User: My target is a DUF222 domain-containing protein from Mycobacteriaceae, and my binder is a nanobody.

Target: MGHDRLQAREAREQQRLENAYLELLKMAERVGQWAQMVYPVAQSGEPPATPLPSLELQADTAALVAAFGTDEVREMAEAWQSVVKQMITAAELVAWEEADPSGRRLSGISQRAIIHQLRPEEKRTRDALGAQVRSELAFGYRSTRVPTGVTRSYTIQPEQGPPTDEST

Starting nanobody: QVQLVESGGGLVQAGGSLRLSCAASGSISSIKFMGWYRQAPGKERELVAAIVYPFLETYYADSVKGRFTISRDNAKNTVYLQMNSLKPEDTAVYYCAAFADGEKYFYWGQGTQVTVSS

Modelled complex:
């Protein structure tokens, strides 16, 4: 494989990752706006909440992250998405719970209370995901390695525990 | 407007099994919930099992958990209740229900009798 082909391949792979991460950040912002506004106790009489992005669009974004993201970003995205799915389910159940002629609940607390408990978890997981994504966009994924006998240019310090993992 | 049609009730011995079906038709695109309620004589109608959209999560009353299974045929908008290890306490009229969020409205079937003899 020639030098020019390797550089071109690496540039395409980096661009795919960057595109996946930008789509993820956009999705996270839109979902987060919905999550902060869905059934807000203090905001009675506001215009309808920002619509949740479609589940198809959310799945498309997840597929990009699965294909091109790092293990850390994939794990954090899964954690955030798990909270989002619980919020979506609770939101669908609020209207049912309030209309149920038996007055029964599916759990020991109301669906509005569940949403209230989940809202800070959605924000925490979304913020952690965003911080990881922005860090990887700013610093890249390359291990820090000084080329033998060429130049001393350090941008990242990988020296923790076993030394073999990140040397290229 | 949604129409719900139940079928599959009947008489069965304790320990036996039955499968209930509920077919939904009409303006079904707004349905957020499909499930089964039951009402024994002299008692209040109670939720037995439900499927909640969009992730099709299932919920069960404690009294039937492990014995009953709710499932859905996406192609037919039909919900099934598989009832295994039936007990005399399961004797009731079983009603299919659907909830449409945009209308804030429950749709009910006419009910199907399930009788479990000891």
């Amino acid at each position: 494989m020639g030098h020019d082909r390797l550089q071109a391949r690496e540039a395409r792979e980096q661009q795919r990752l960057e595109n996946a991460y930008l789509e993820l950040l956009k999705m996270a912002e839109r979902v987060g706006q919905w999550a902060q506004m869905v059934y807000p106790v203090a905001q009675s009489g506001e215009p309808p909440a920002t619509p949740l992005p479609s589940l198809e669009l959310q799945a498309d974004t997840a597929a990009l992250v699965a294909a091109f993201g790092t293990d850390e970003v994939r794990e954090m995205a899964e954690a955030w998405q798990s909270v989002v799915k619980q919020m979506i389910t609770a939101a669908e159940l609020v209207a049912w719970e309030e209309a149920d002629p038996s007055g029964r609940r599916l759990s020991g607390i109301s669906q509005r209370a569940i949403i209230h408990q989940l809202r800070p978890e959605e924000k925490r997981t979304r913020d952690a995901l965003g911080a990881q994504v922005r860090s990887e966009l700013a610093f890249g994924y390359r291990s820090t390695r000084v080329p033998t006998g060429v130049t001393r240019s350090y941008t990242i310090q990988p020296e923790q525990g076993p030394p073999t993992d990140e040397s290229t | 407007q949604v129409q719900l049609v139940e079928s599959g009730g009947g008489l069965v011995q304790a320990g036996g099994s039955l499968r209930l079906s509920c077919a939904a038709s009409g303006s079904i695109s707004s349905i957020k919930f499909m499930g089964w309620y039951r009402q024994a004589p002299g008692k209040e109608r109670e939720l037995v099992a439900a499927i909640v959209y969009p992730f099709l999560e299932t919920y069960y009353a404690d009294s039937v958990k492990g014995r009953f299974t709710i499932s859905r045929d996406n192609a037919k908008n039909t919900v099934y209740l598989q009832m295994n290890s039936l007990k005399p306490e399961d004797t009731a009229v079983y009603y299919c229900a659907a909830f449409a969020d945009g209308e804030k409205y429950f749709y009910w079937g006419q009910g199907t009798q399930v009788t479990v003899s000891s």

Where is the site?

Expert: It spans target L55, K85, I88, T89, E92, L93, A95, W96 and A99 in helices, and D100, P101, R104 and L106 in loops. Numbering is sequential along each chain, not an antibody scheme. All structures and outcomes here are computed, with a predicted interface score, rather than an experiment, judging each trial.

User: What do P54Y and F106W do?

Expert: The starting nanobody has no reliable pose, so its contacts are unknown. The pair comes out behind in the prediction and is equally hard to place, leaving no structural explanation.

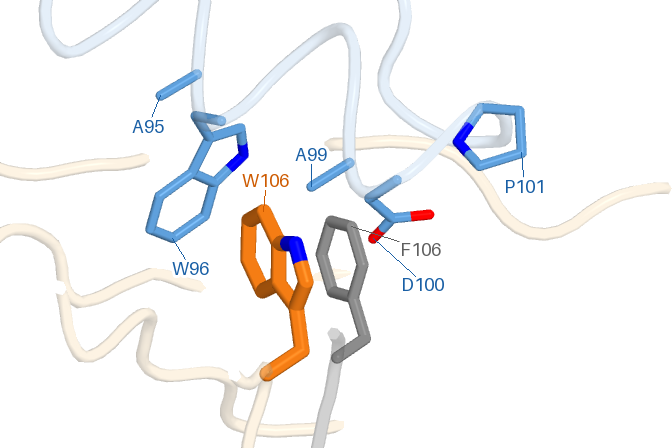
Binder F106W, old side chain gray and new orange, with target W96, A99, D100 and P101 in blue. Here and below, any dashes link polar atoms that lie close in one sampled model; the description keeps to bonds found in a majority of the models.

User: And F33W, F55R and Y59V?

Expert: Again the original contacts are unknown. This is a predicted loss, still without a dependable pose, so the start remains the working design.

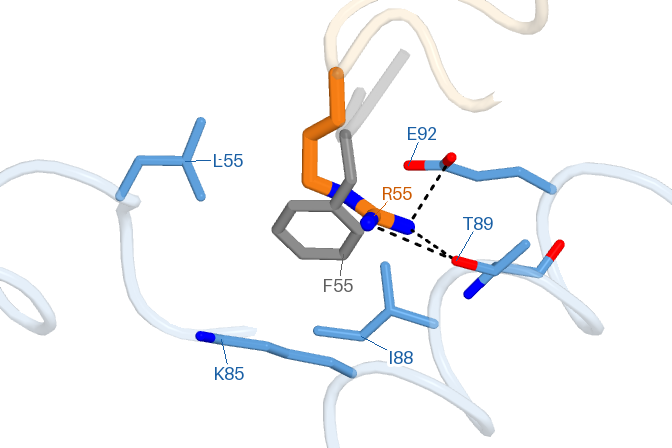
Binder F55R with target L55, K85 and I88.

User: What about F33I in CDR1 with K104R in CDR3?

Expert: Neither old residue has known partners. The pair brings a predicted gain and becomes the working design. A pose emerges, with binder I33 against target L93 and W96. Binder R104 touches target A95, hydrogen-bonds to Y39 and forms a salt bridge with E98. A better hydrophobic fit, the charge pairing, or both could be responsible.

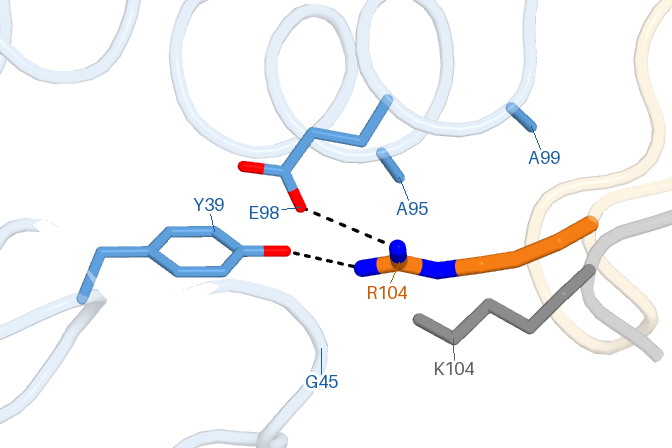
Binder K104R with target Y39, A95 and E98.

User: How do V52I and P54A fare in CDR2?

Expert: Binder V52 rests on target T89 and L93, and P54 on target L55. The prediction is essentially unchanged, so neither substitution is kept. Isoleucine retains target L93, while alanine only grazes L55 and E92. Small contact changes elsewhere may balance out.

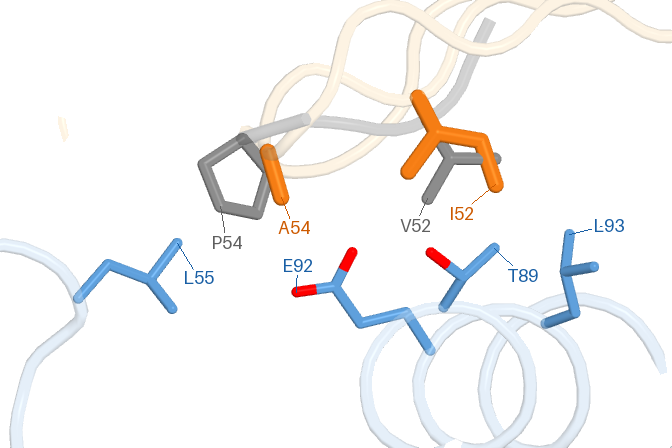
Binder V52I and P54A with target L55, T89, E92 and L93.

User: What happens with Y53F, F55L and F106L?

Expert: Binder Y53 brushes target E92, F55 covers target L55, K85 and I88, and F106 spans target W96, A99, D100 and P101. The variant is inferior by the score. Position 53 changes little, but the leucine at 55 keeps only target K85, and that at 106 only W96 and A99. Leucine probably cannot cover these surfaces as the rings do.

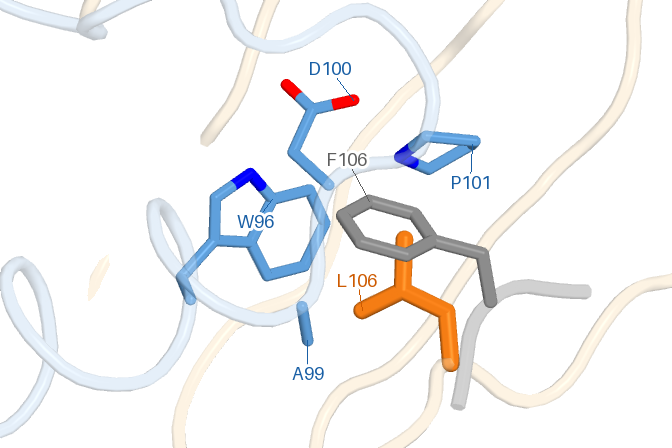
Binder F106L with target W96, A99, D100 and P101.

User: And M34V, E57N and Y105E?

Expert: Only binder E57, in CDR2, has a steady partner, target T89. This trial comes out ahead in the prediction, and all three substitutions carry forward. Binder N57 adds a hydrogen bond to that threonine, while V34 and E105 make no lasting contact. The neutral amide may suit the hydroxyl, though its contribution is not isolated.

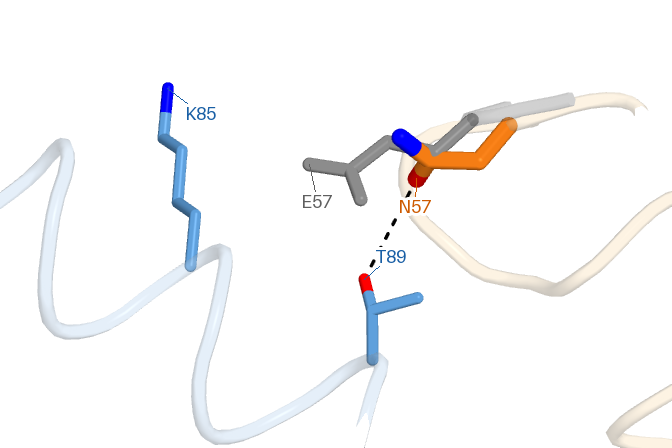
Binder E57N with target K85 and T89.

User: What about Y53S, Y59W and F99M?

Expert: Binder Y53 skims target E92, Y59 bridges target L93 and L106, and F99 in CDR3 lies against target A95, W96 and A99. The predicted loss is large. Serine has no steady contact, tryptophan loses target L93, and methionine loses target A99, suggesting poorer packing along the helix.

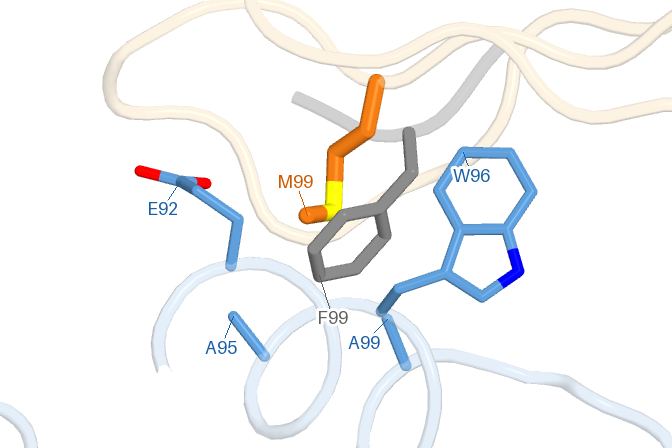
Binder F99M with target A95, W96 and A99.

User: How about Y59N, F99Y and R104I?

Expert: Binder Y59 and F99 hold those same patches, while R104 now only brushes its neighbours, including target E98. The variant comes out far behind in the prediction and cannot be placed reliably. Removing a ring at 59 or adding a hydroxyl at 99 might upset hydrophobic packing.

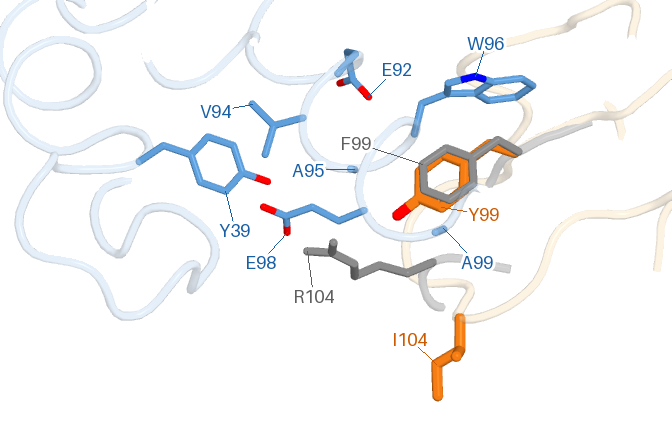
Binder F99Y and R104I with target Y39, A95, W96, E98 and A99.

User: What do I33S, D101E and F106Y give?

Expert: Binder I33 sits against target E92, L93 and W96, D101 is near the like-charged target E92, and F106 covers target W96 and the adjoining loop. The result is far inferior by the score, with no trustworthy pose. Added polarity at two packing positions is a plausible cause.

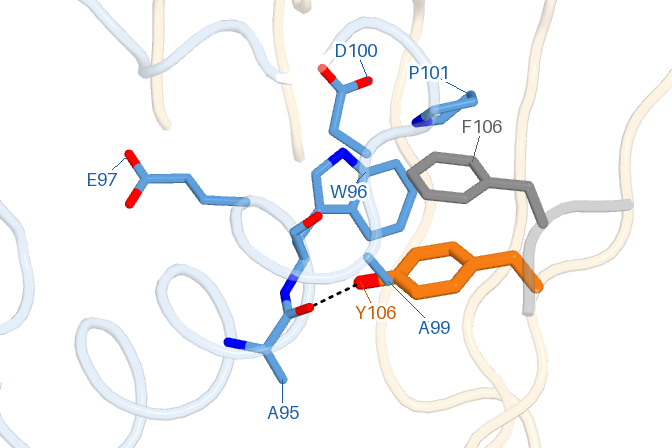
Binder F106Y with target W96, A99, D100 and P101.

User: And F55L with Y59V?

Expert: Binder F55 contacts target L55, K85 and I88, and Y59 contacts target L93 and L106. Replacing both brings a large predicted loss. The pose becomes uncertain, perhaps because CDR2 gives up two broad aromatic surfaces.

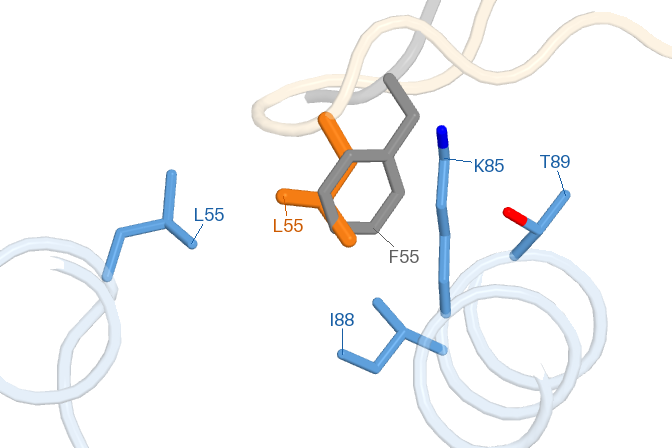
Binder F55L with target L55, K85, I88 and T89.

User: What about I33F, F55W and Y59A?

Expert: These replace the same two rings, plus the isoleucine lying on target E92, L93 and W96. The combination falls far behind in the prediction. With no settled pose, crowding at 33 and 55 and a gap at 59 are only guesses.

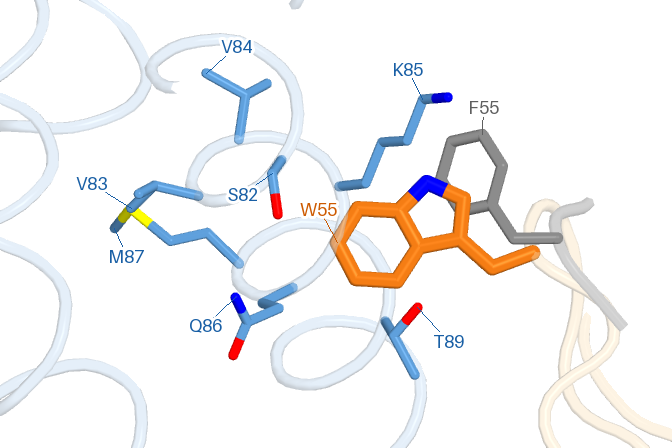
Binder F55W, laid onto the earlier design's pose, with target K85, Q86 and T89.

User: How do L56G and F99L fare?

Expert: Binder L56 has no steady partner, and F99 touches target A95, W96 and A99. The pair is superior by the score and joins the working design. Leucine keeps those contacts, glycine makes none, and binder framework residue Y37 now packs against and hydrogen-bonds to target W96. The smaller leucine may let the framework settle, or glycine may relax CDR2.

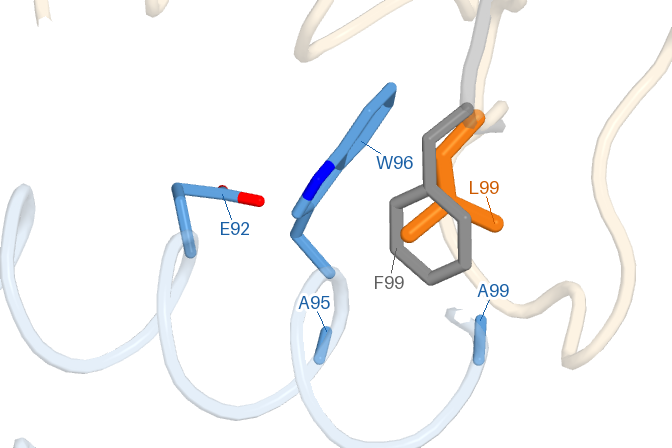
Binder F99L with target A95, W96 and A99.

User: What happens with K32R, P54A and D101A?

Expert: Binder K32 leans on target E92, P54 touches target L55 and I88, and D101 now has no stable contact. There is a predicted gain, and all three are kept. Arginine still meets target E92, A54 only grazes proline's partners, and A101 stays clear. The contacts do not explain the gain, although removing an acid near target E92 could help.

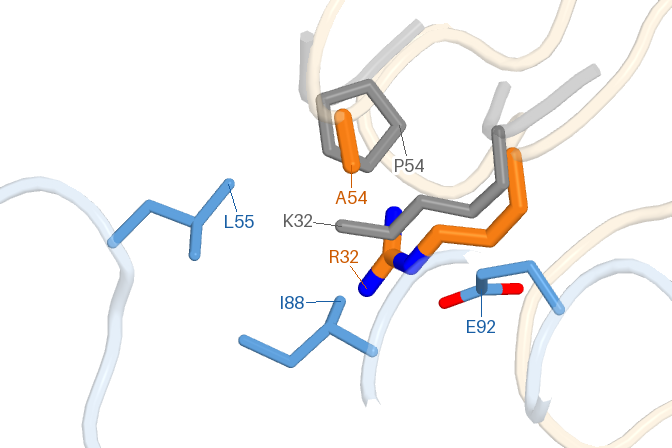
Binder P54A and K32R with target L55, I88 and E92.

User: And F55L with N57G?

Expert: Binder F55 covers target L55, K85 and I88, while N57 rests on target T89. This comes out behind in the prediction. Leucine misses target I88 and glycine hardly reaches T89. New hydrogen bonds from binder Y59 to target S107 apparently do not repay the lost packing.

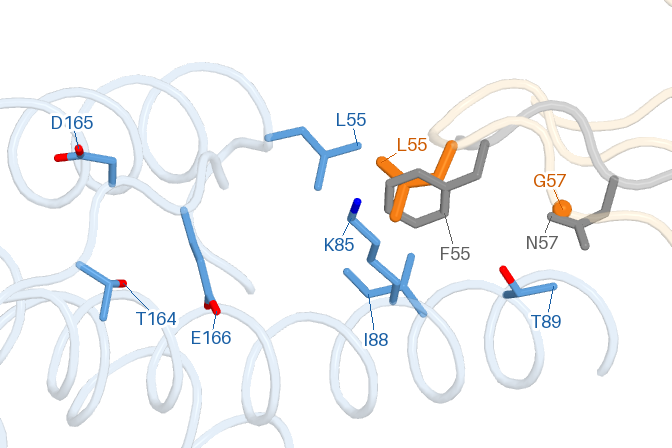
Binder F55L and N57G with target L55, K85, I88 and T89.

User: What about R32Q, A97L and R104K?

Expert: Binder R32 contacts target E92, while A97 and R104 lightly touch target W96 and A99, respectively. The variant is inferior by the score. Glutamine and lysine keep the old contacts, and leucine presses on target W96, but binder Y37 loses its packing against target W96 and D100. Leucine may displace it, or the lost positive charge at 32 may matter.

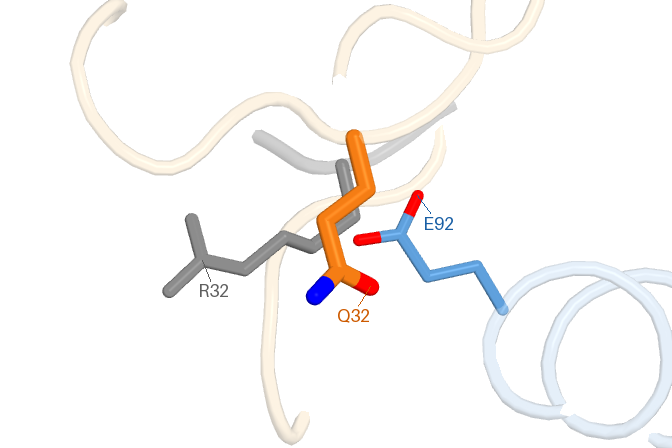
Binder R32Q with target E92.

User: How do I33F, N57K and Y59F do?

Expert: Binder I33 meets target E92, L93 and W96, N57 meets target T89, and Y59 meets target L93 and L106. A large predicted loss follows. Binder F33 keeps only target W96, lysine scarcely reaches T89, and F59 retains tyrosine's partners. Poor fit at 33 or 57 is plausible, but the missing hydroxyl could also count.

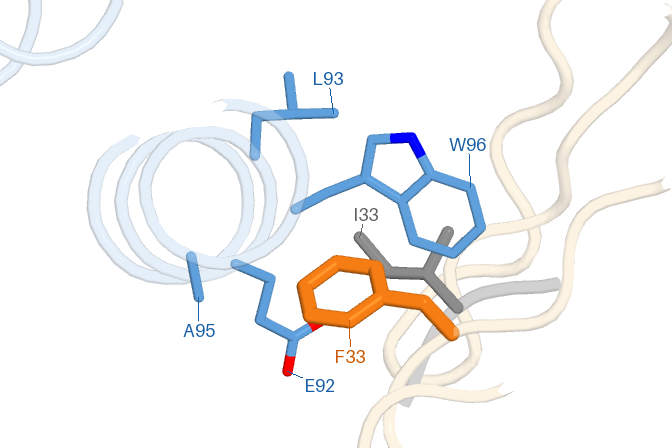
Binder I33F with target E92, L93 and W96.

User: And F55M with Y59F?

Expert: Binder F55 lies on target L55, K85 and I88, and Y59 on target L93 and L106. The pair is far inferior by the score. Methionine misses target I88, F59 keeps its packing, and binder V52 loses target L93. These modest shifts hardly explain so large a drop, though ring shape at 55 and the hydroxyl at 59 may both matter.

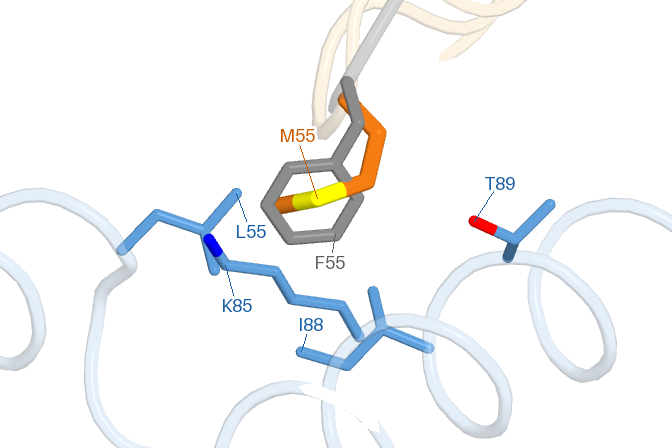
Binder F55M with target L55, K85 and I88.

User: Which design is best overall?

Expert: It is the working design carrying K32R, F33I, M34V, P54A, L56G, E57N, F99L, D101A, K104R and Y105E. It comes out far ahead of the start in the prediction, with a confidently modelled interface.

Its sequence: QVQLVESGGGLVQAGGSLRLSCAASGSISSIRIVGWYRQAPGKERELVAAIVYAFGNTYYADSVKGRFTISRDNAKNTVYLQMNSLKPEDTAVYYCAALAAGEREFYWGQGTQVTVSS

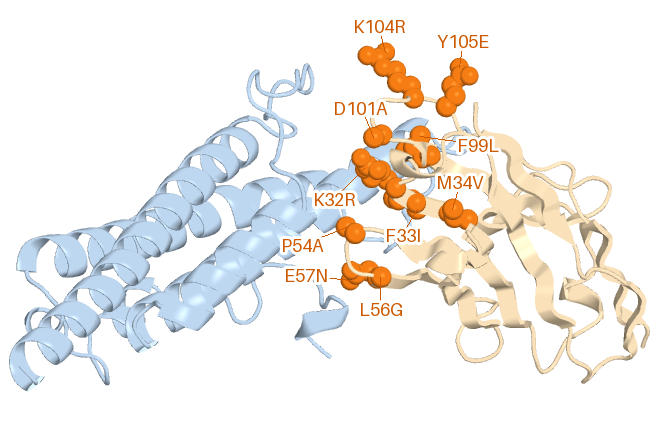
The whole final complex, target pale blue and binder pale orange, with side chains that differ from the start as orange spheres.

User: What does this target want from a binder?

Expert: The predictions favor close hydrophobic packing around target W96, supplied by aliphatic binder I33 and L99 and aromatic F106. Binder Y37 adds hydrogen bonds to target W96 and D100.

In CDR2, they favor phenylalanine at 55, across target L55, K85 and I88, and tyrosine at 59, between target L93 and L106. Every trial replacing either ring is a predicted loss. Binder L47, A50 and V52 extend the nonpolar surface, while N57 offers a neutral amide to target T89 and R32 a positive charge beside target E92.

The predictions disfavor designs with an aromatic residue or serine at binder position 33, glycine or lysine at 57, methionine or tyrosine at 99, or tryptophan, leucine or tyrosine at 106. Because the substitutions always come in groups, each preference is an inference, but matching side-chain shape appears to count for more than adding bulk.